# A nanobody against a surface antigen domain from Hoeflea olei

The surface this nanobody covers is made mostly of β-strands, together with adjoining loops and the target's C-terminal tail. It offers prolines, valines and several glycines, with a histidine and an arginine among them. The target is a surface antigen domain-containing protein from Hoeflea olei, and the binder is a VHH of 113 residues. All structures and binding effects described here come from computation, and none has been measured at the bench.

Target sequence: MSALTIDDSTTGAITPLSADSEIQSDSTVIRDLVGALGQAGMAEPQPWSNTLTGSAGVIGGVTAVADGARACRQFRTTRHSYDGVGMFEGRVCQRPDGGWDLLNFDRIGA

Starting nanobody: QVQLVESGGGLVQPGRSLRLSCAASGYIGRFLLMAWYRQAPGKQRELVASILSDGRTAYADSVKGRFTISRDNGKNTVYLQMNSLKPEDTAVYYCNVEVDGYWGQGTQVTVSS

Computed backbone of the complex, before any changes:
């Protein structure tokens, strides 16, 4: 057991992304895409890709939902990654400054 | 209205092959995504393989190297070539297009001695 670690993280950008970090990176691409959709785009499947991770997928089922006073959008997406294929669901909600928060991004069984 | 019809299921011995097909009707154009799922008794439905309109494919770990997904965009048809079948592949197989939930009725695959 090593209880003490010298902090050497100033060069950590060289370290390859972990699988969880890749999912988080992909979720950011997806959040921004879902938030930027117009009404016509919400009705259509939307392809996405992330050059940082090599992942891609198709977003669908985007619907407007209310979460208190916030304007939110629920969505589902496939995710094709180097380690396999999965289905995810999530919700994005608009902030007062006009940006979007991703409230969840959860793998589902299908 | 989009309709999906699966075919090609059956009863086979372990180690044999089957080829599933799913034809979509009632849609003009190309789907961005076509996929196969399966559901064994008492289990949740799982995504087995998917293929994007640009040809990229992805597979569940349990079928990599044995199953191959392909599509014929001219016919709006997706296929699943299943080789080296095992008893654990026994399930109802469903095709699905797009994330919005168009599903076929399913076709049974049973792998047993």
């Amino acid at each position: 057991m090593s209880a003490l670690t010298i902090d050497d993280s100033t060069t950590g950008a060289i370290t390859p992304l972990s699988a969880d970090s890749e999912i988080q990176s992909d979720s950011t691409v997806i959040r921004d895409l879902v938030g930027a959709l117009g009404q016509a785009g919400m009705a259509e499947p939307q392809p996405w890709s992330n050059t940082l991770t090599g992942s891609a997928g198709v977003i669908g089922g985007v619907t407007a939902v209310a979460d208190g006073a916030r304007a939110c959008r629920q969505f589902r997406t496939t995710r094709h990654s180097y380690d396999g294929v999965g289905m995810f669901e999530g919700r994005v909600c608009q902030r007062p400054d006009g940006g979007w928060d991703l409230l969840n991004f959860d793998r589902i069984g299908a | 209205q989009v309709q999906l019809v699966e075919s090609g299921g059956g009863l086979v011995q372990p180690g044999r092959s089957l080829r599933l097909s799913c034809a979509a009707s009632g849609y003009i154009g190309r789907f961005l995504l076509m996929a196969w799922y399966r559901q064994a008794p008492g289990k949740q439905r799982e995504l087995v393989a998917s293929i994007l309109s640009d040809g990229r494919t992805a597979y569940a770990d349990s079928v990599k190297g044995r199953f191959t997904i392909s599509r014929d965009n001219g016919k709006n048809t997706v296929y699943l070539q299943m080789n080296s079948l095992k008893p654990e592949d026994t399930a109802v197989y469903y095709c699905n297009v797009e994330v919005d939930g168009y599903w076929g009725q399913g076709t049974q695959v049973t792998v047993s001695s």

Residues are numbered sequentially along each chain, without an antibody numbering scheme. Every substitution is in the binder, and each variant is compared with its parent, the best design up to that point.

## CDR2 beside target His80 and Val85

The first variant, A58W, puts an indole in place of a methyl group that rests against target His80 and Val85. It is predicted to be strongly deleterious. The model cannot place this variant on the target with confidence, so there are no new contacts to read. Most likely the space between the two chains is too narrow for tryptophan.

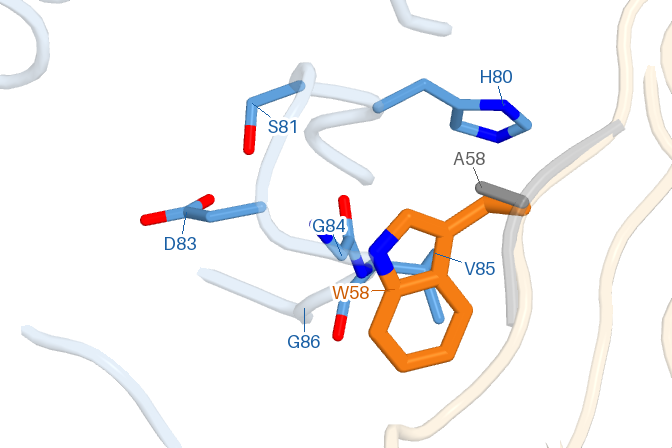
A58W near target His80, Gly84 and Val85, with the old side chain in gray, the new one in orange and target residues in blue. Here and below, any dashes link polar atoms that lie close in one sampled model; the text follows the consensus of the predictions, so the two can differ.

Binder Leu52 lies against the ring of target His80, and L52F makes it aromatic. The prediction is again strongly deleterious, with no reliable docked arrangement. Phenylalanine can stack with histidine in principle, but a broad, rigid ring may not fit where the leucine does.

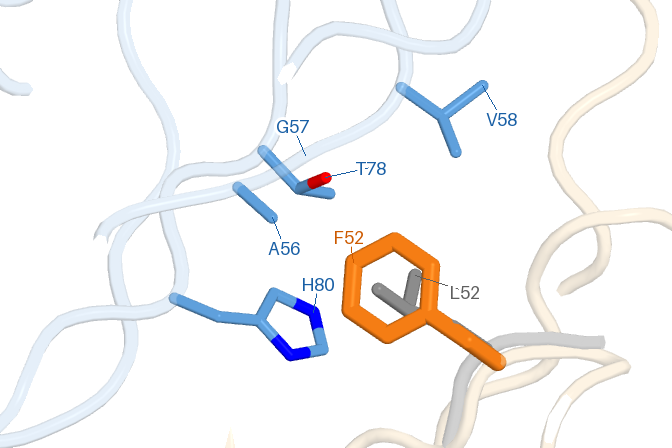
L52F beside target Ala56, Val58, Thr78 and His80.

L52V shortens the same His80 contact by one carbon. This too is predicted to be highly deleterious, and the binding mode becomes uncertain. Valine branches close to the backbone and may fall short of the histidine, so excess bulk cannot be the only concern here.

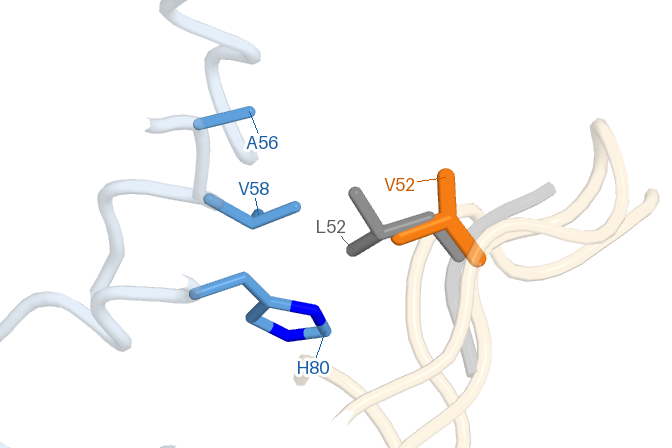
L52V with target Ala56, Val58 and His80.

Y59Q replaces a CDR2 tyrosine that only grazes target Gly84 and Val85. The substitution is predicted to be neutral, and it is not carried forward. Glutamine brushes the same two residues, which suggests that the aromatic ring contributes little to this interface.

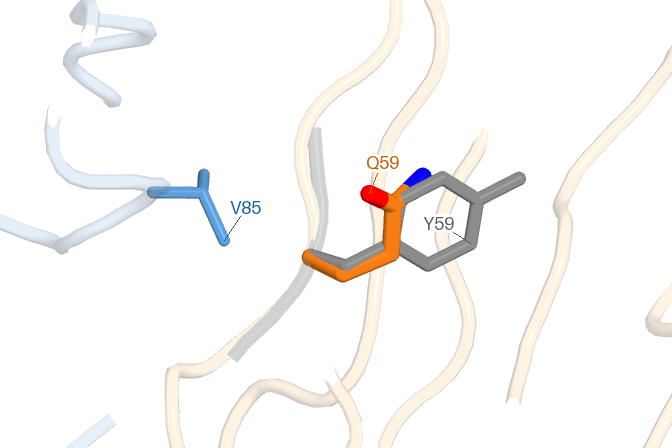
Y59Q next to target Val85.

With L52M, the leucine against target His80 becomes a flexible, unbranched residue of similar volume. A strongly deleterious effect is predicted, and no dependable complex emerges. Since larger, smaller and similarly sized hydrophobic residues all fare badly, the site probably depends on the particular shape of leucine.

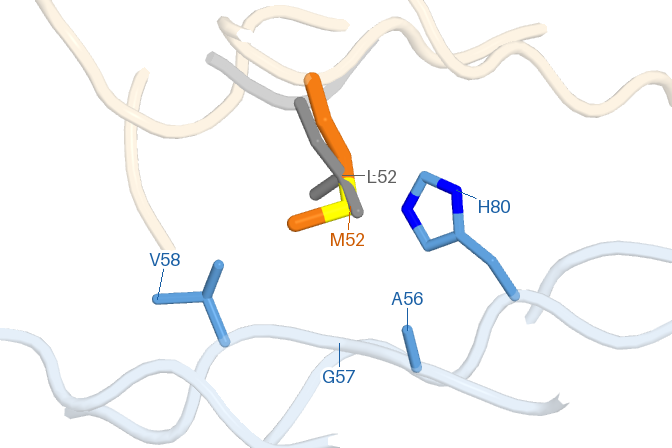
L52M near target Ala56, Val58 and His80.

## Combinations across the CDRs

The next variant combines L32P, S50G and I51T. In the parent, Leu32 of CDR1 covers target Pro45, Pro47 and Val58, Ser50 hydrogen-bonds to target His80, and Ile51 makes only a glancing contact with that histidine. The combination is predicted to be severely deleterious and leaves the binder without a well-defined position. Proline could distort CDR1 and glycine lacks the serine hydroxyl, but the blame cannot be divided among the three.

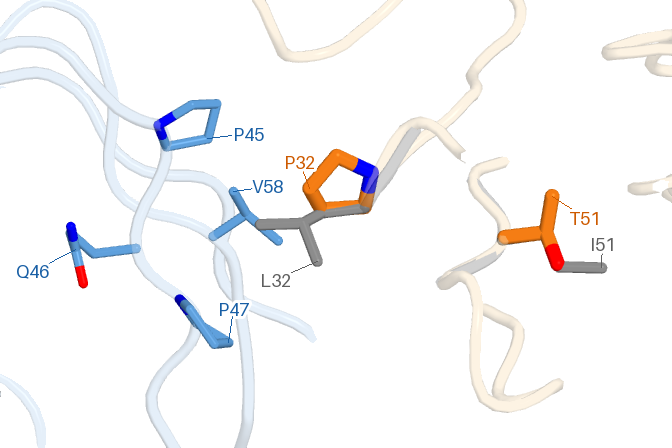
L32P and I51T, with target Pro45, Gln46, Pro47 and Val58.

D54S, E98D and G101D come together. Binder Asp54 in CDR2 and Gly101 in CDR3 have no persistent partners on the target, while Glu98 leans on target Pro45. This set is predicted to be beneficial, and all three substitutions enter the parent.

Asp101 now forms a salt bridge with target Arg76, Asp98 keeps the Pro45 contact, and Ser54 remains free of steady contacts. Elsewhere, binder Tyr37 meets target Met87, binder Arg45 makes a main-chain hydrogen bond with target Ala110, and binder Arg56 hydrogen-bonds to the backbone of target Gly54. Pairing a carboxylate with the arginine is an attractive explanation, although no variant isolates it.

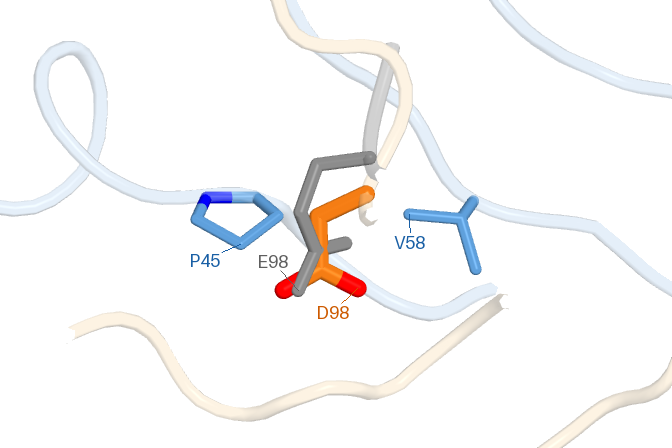
E98D beside target Pro45 and Val58.

L32V, L52I and D101W alter one contact in each CDR: Leu32 on the target's Pro45, Pro47 and Val58, Leu52 on His80, and Asp101 paired with Arg76. Together they are predicted to be strongly deleterious. No credible binding mode remains. Tryptophan cannot keep the salt bridge, and both leucines become β-branched, so any of the three could be responsible.

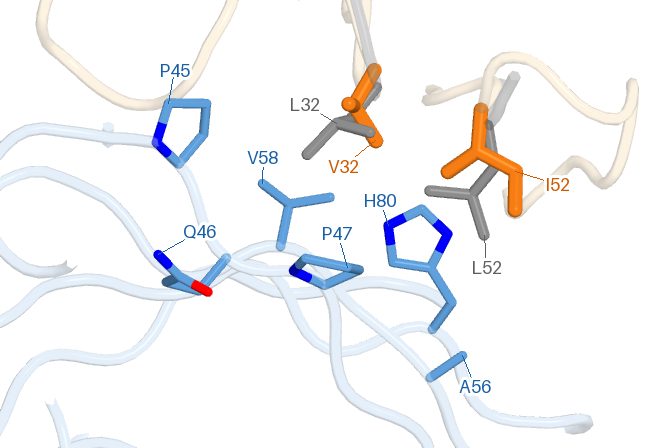
L32V and L52I, with target Pro45, Pro47, Val58 and His80.

Another variant carries L52S, Y59L and D98I, replacing the leucine at target His80, the tyrosine that skims Gly84 and Val85, and the aspartate at Pro45. The predicted effect is heavily deleterious, with the docking unresolved. Losing Leu52 might be enough, given the single substitutions there, but the other two changes may contribute.

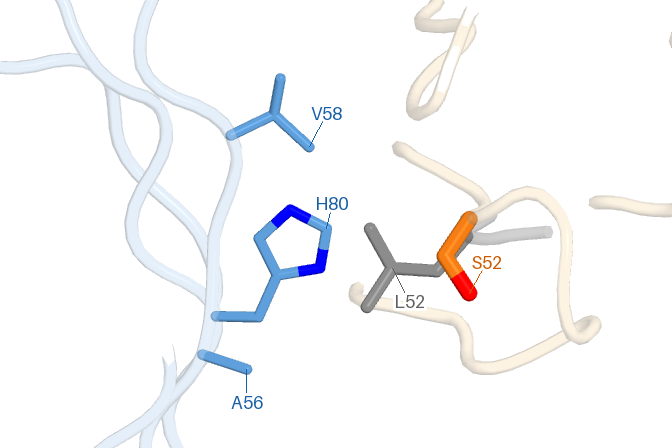
L52S near target Ala56, Val58 and His80.

## CDR1, CDR3 and the strands around target Val58

L32V alone trims the side chain that spans target Pro45, Pro47 and Val58. It is predicted to be strongly deleterious even without other changes, and the model finds no convincing placement. These three residues form a nonpolar patch, and valine plausibly lacks the reach to cover it.

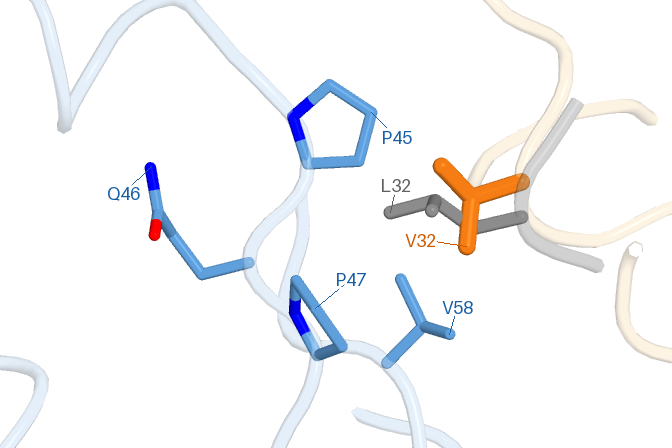
L32V facing target Pro45, Gln46, Pro47 and Val58.

The neighbouring binder residue, Leu33, sits on target Val58 and Thr78, and L33F enlarges it. The variant comes out as strongly deleterious in the prediction, without a trustworthy bound position. A phenyl ring may be too wide to lie against these two β-branched side chains without pushing the binder away.

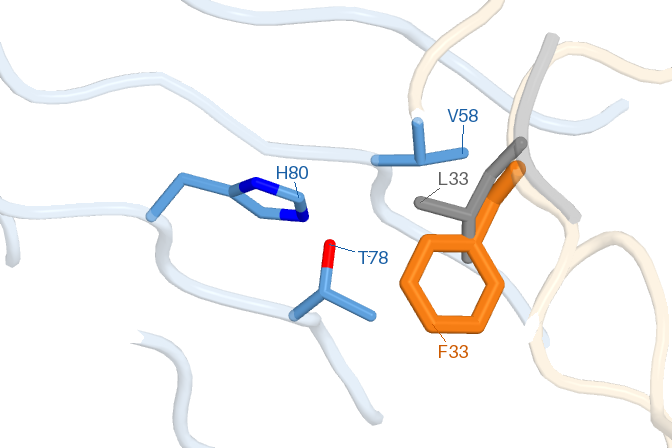
L33F with target Val58, Thr78 and His80.

L33N gives the same contact with target Val58 and Thr78 a polar amide of roughly leucine's outline. This is also predicted to be highly deleterious, and the complex is poorly defined. Burying an amide against valine would cost hydration with little in return. Taken with the phenylalanine, this suggests that position 33 needs both the right size and a nonpolar surface.

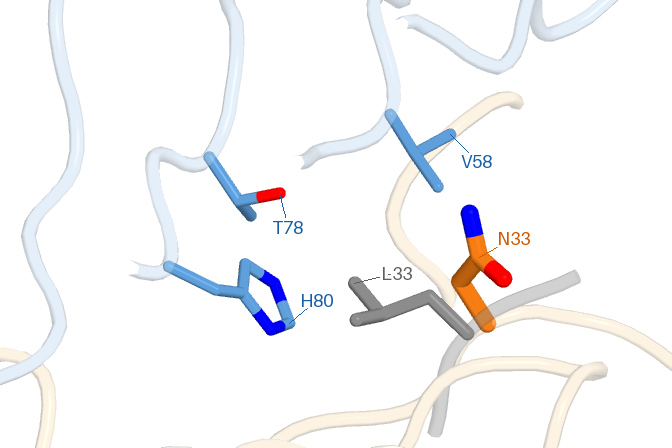
L33N among target Val58, Thr78 and His80.

R56H, A58V and V99T span CDR2 and CDR3. Binder Arg56 hydrogen-bonds to the backbone of target Gly54 and His80, binder Ala58 touches His80 and Val85, and binder Val99 nestles among target Val58, Gly60, Arg76 and Met87. The trio is predicted to be severely deleterious, and no pose can be trusted. Histidine has less reach than arginine, valine adds bulk at 58, and threonine brings a hydroxyl into a largely nonpolar contact, but these possible costs cannot be separated.

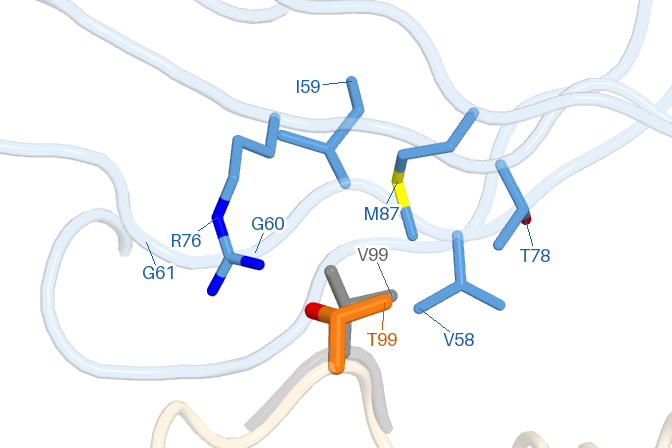
V99T surrounded by target Val58, Gly60, Arg76, Thr78 and Met87.

L32N places an amide where leucine covers target Pro45, Pro47 and Val58. The prediction is strongly deleterious, with no settled docking. Proline rings and valine side chains offer an amide no hydrogen-bond partners. Alongside L32V, this points to a need for both length and hydrophobicity.

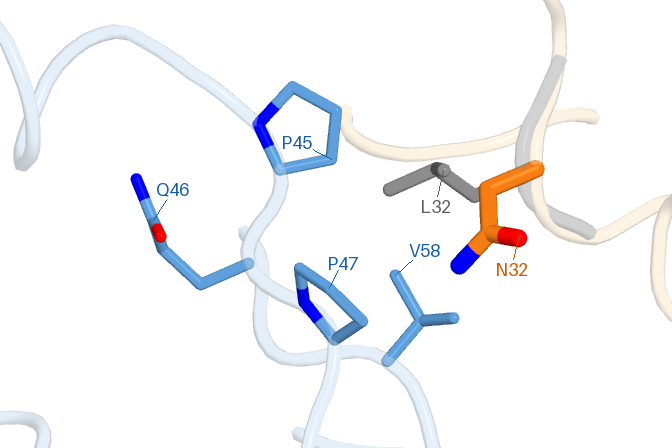
L32N opposite target Pro45, Gln46, Pro47 and Val58.

## CDR2 and CDR3 near target Gly54, Arg76 and His80

R56T on its own removes the guanidinium that reaches the backbone of target Gly54 and His80. It is predicted to be strongly deleterious, and the binder's placement becomes unreliable. Arginine is a long hydrogen-bond donor well suited to exposed carbonyls, and threonine is probably too short to stand in for it.

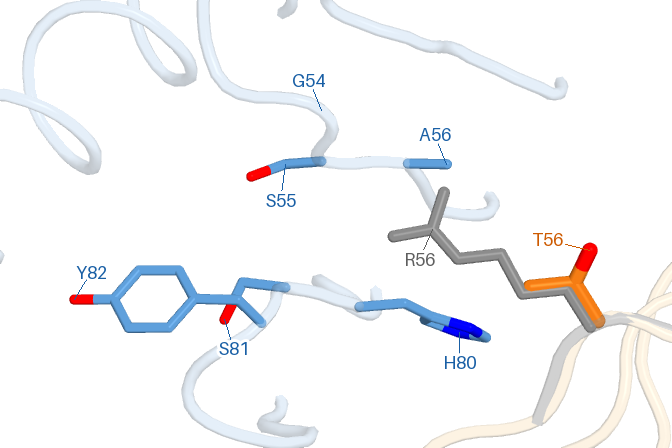
R56T near target Gly54, Ser55, His80 and Tyr82.

D100S takes the charge off a CDR3 residue that makes only marginal contact with target Arg76. The change is predicted to be beneficial, and Ser100 joins the parent. The serine is just as peripheral to Arg76, while framework Leu47 of the binder gains a main-chain hydrogen bond with target Gly109. The local contacts do not explain the gain. One possibility is that removing a carboxylate next to binder Asp98 and Asp101 eases repulsion within the loop.

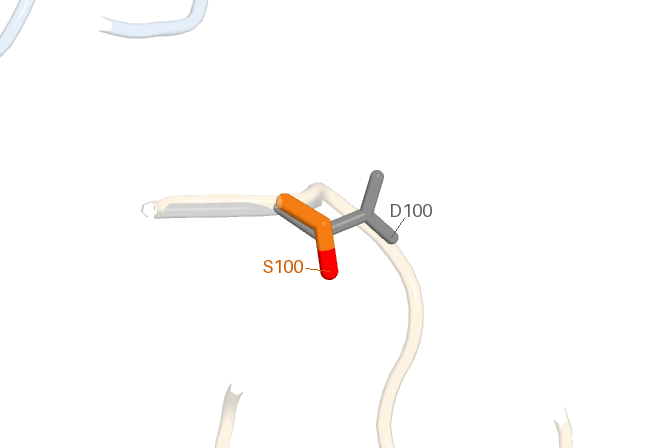
D100S, with no target residue close enough to be drawn.

S50N, L52P and V99L change the serine hydrogen-bonded to target His80, the leucine against that same histidine, and the valine set among target Val58, Gly60, Arg76 and Met87. This variant is predicted to be highly deleterious and yields no reliable complex. Proline at the sensitive position 52 is an obvious suspect, so the result says little about asparagine at 50 or leucine at 99 individually.

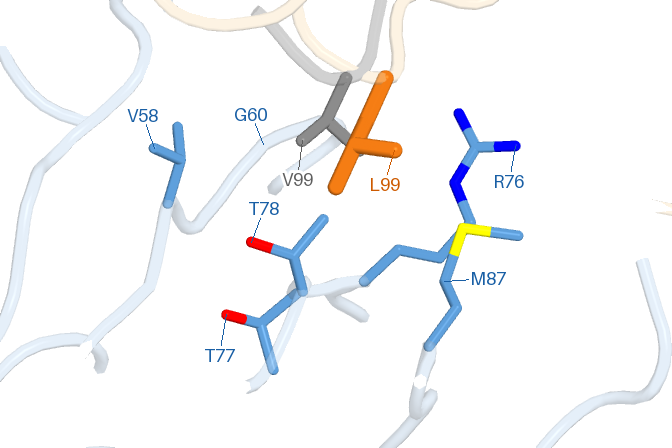
V99L with target Val58, Gly60, Arg76, Thr78 and Met87.

R56T returns, now in the parent carrying Ser100, where the arginine hydrogen-bonds to the backbone of target Gly54. It is predicted to be deleterious, though less severely than before. This time the complex can be read, and Thr56 makes no lasting contact with the target. That supports the inference that this position needs arginine's reach.

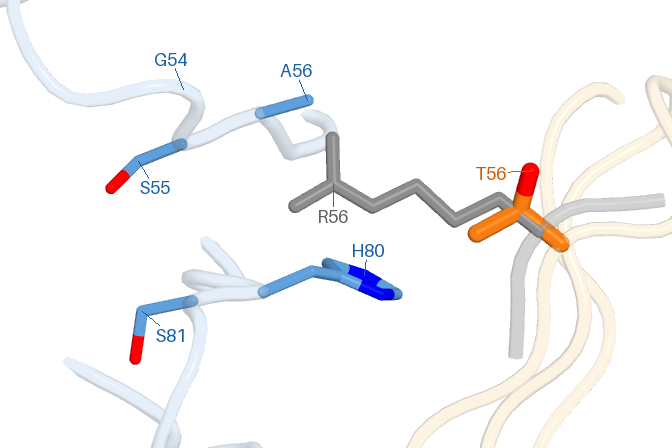
R56T alongside target Gly54, Ser55, His80 and Ser81.

A58G removes the binder methyl group that rests on target His80 and Val85. The substitution is predicted to be strongly beneficial and is kept. Gly58 has only slight contact with either residue, while binder Arg56 now lies against His80. Losing the methyl may let CDR2 settle closer or adopt a more favorable backbone shape. A shortage of room would also fit the results with tryptophan and, less directly, valine.

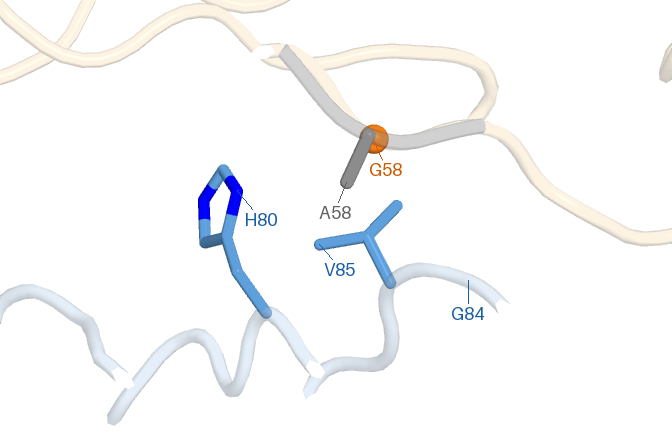
A58G beside target His80, Gly84 and Val85.

## The assembled interface

The best design overall carries D54S, A58G, E98D, D100S and G101D. It is predicted to be a large improvement on the starting nanobody, and its interface is modelled with confidence.

Final nanobody: QVQLVESGGGLVQPGRSLRLSCAASGYIGRFLLMAWYRQAPGKQRELVASILSSGRTGYADSVKGRFTISRDNGKNTVYLQMNSLKPEDTAVYYCNVDVSDYWGQGTQVTVSS

The binder's framework takes a substantial part. Tyr37 contacts target Met87 and Ala110, Arg45 meets Ala110, and Glu46 meets Gly109. Leu47 covers target Val85 and Gly86 and keeps its main-chain bond to Gly109, while Lys64 hydrogen-bonds to the backbone of target Asp83. In CDR2, Tyr59 makes a main-chain bond with target Val85. The salt bridge from binder Asp101 to target Arg76 is not among the contacts of this model, so its lasting importance is uncertain.

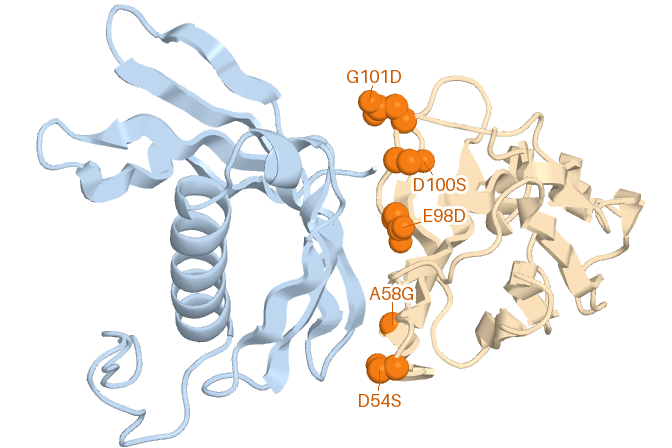
The whole final complex, with the target in pale blue, the binder in pale orange and the side chains that differ from the start as orange spheres.

## What this target wants from a binder

The predictions favor leucine at three binder positions: 32 over target Pro45, Pro47 and Val58, 33 over Val58 and Thr78, and 52 against His80. Every single substitution tried at these sites is strongly deleterious in the models, even when it remains hydrophobic. They also favor arginine at 56, long enough to reach the target's backbone, and glycine at 58, where the chains appear to come close.

Binder Ser50 at target His80 and binder Val99 near target Val58 and Met87 are reasonable to keep, although both were changed only in combinations. In CDR3 the predictions prefer serine to aspartate at 100, while Asp98 and Asp101 are supported only as a group with Ser54 of CDR2. Position 59 tolerates glutamine. The changes to avoid are aromatic bulk at 33, 52 or 58, amides at 32 or 33, and shorter side chains at 32, 52 or 56.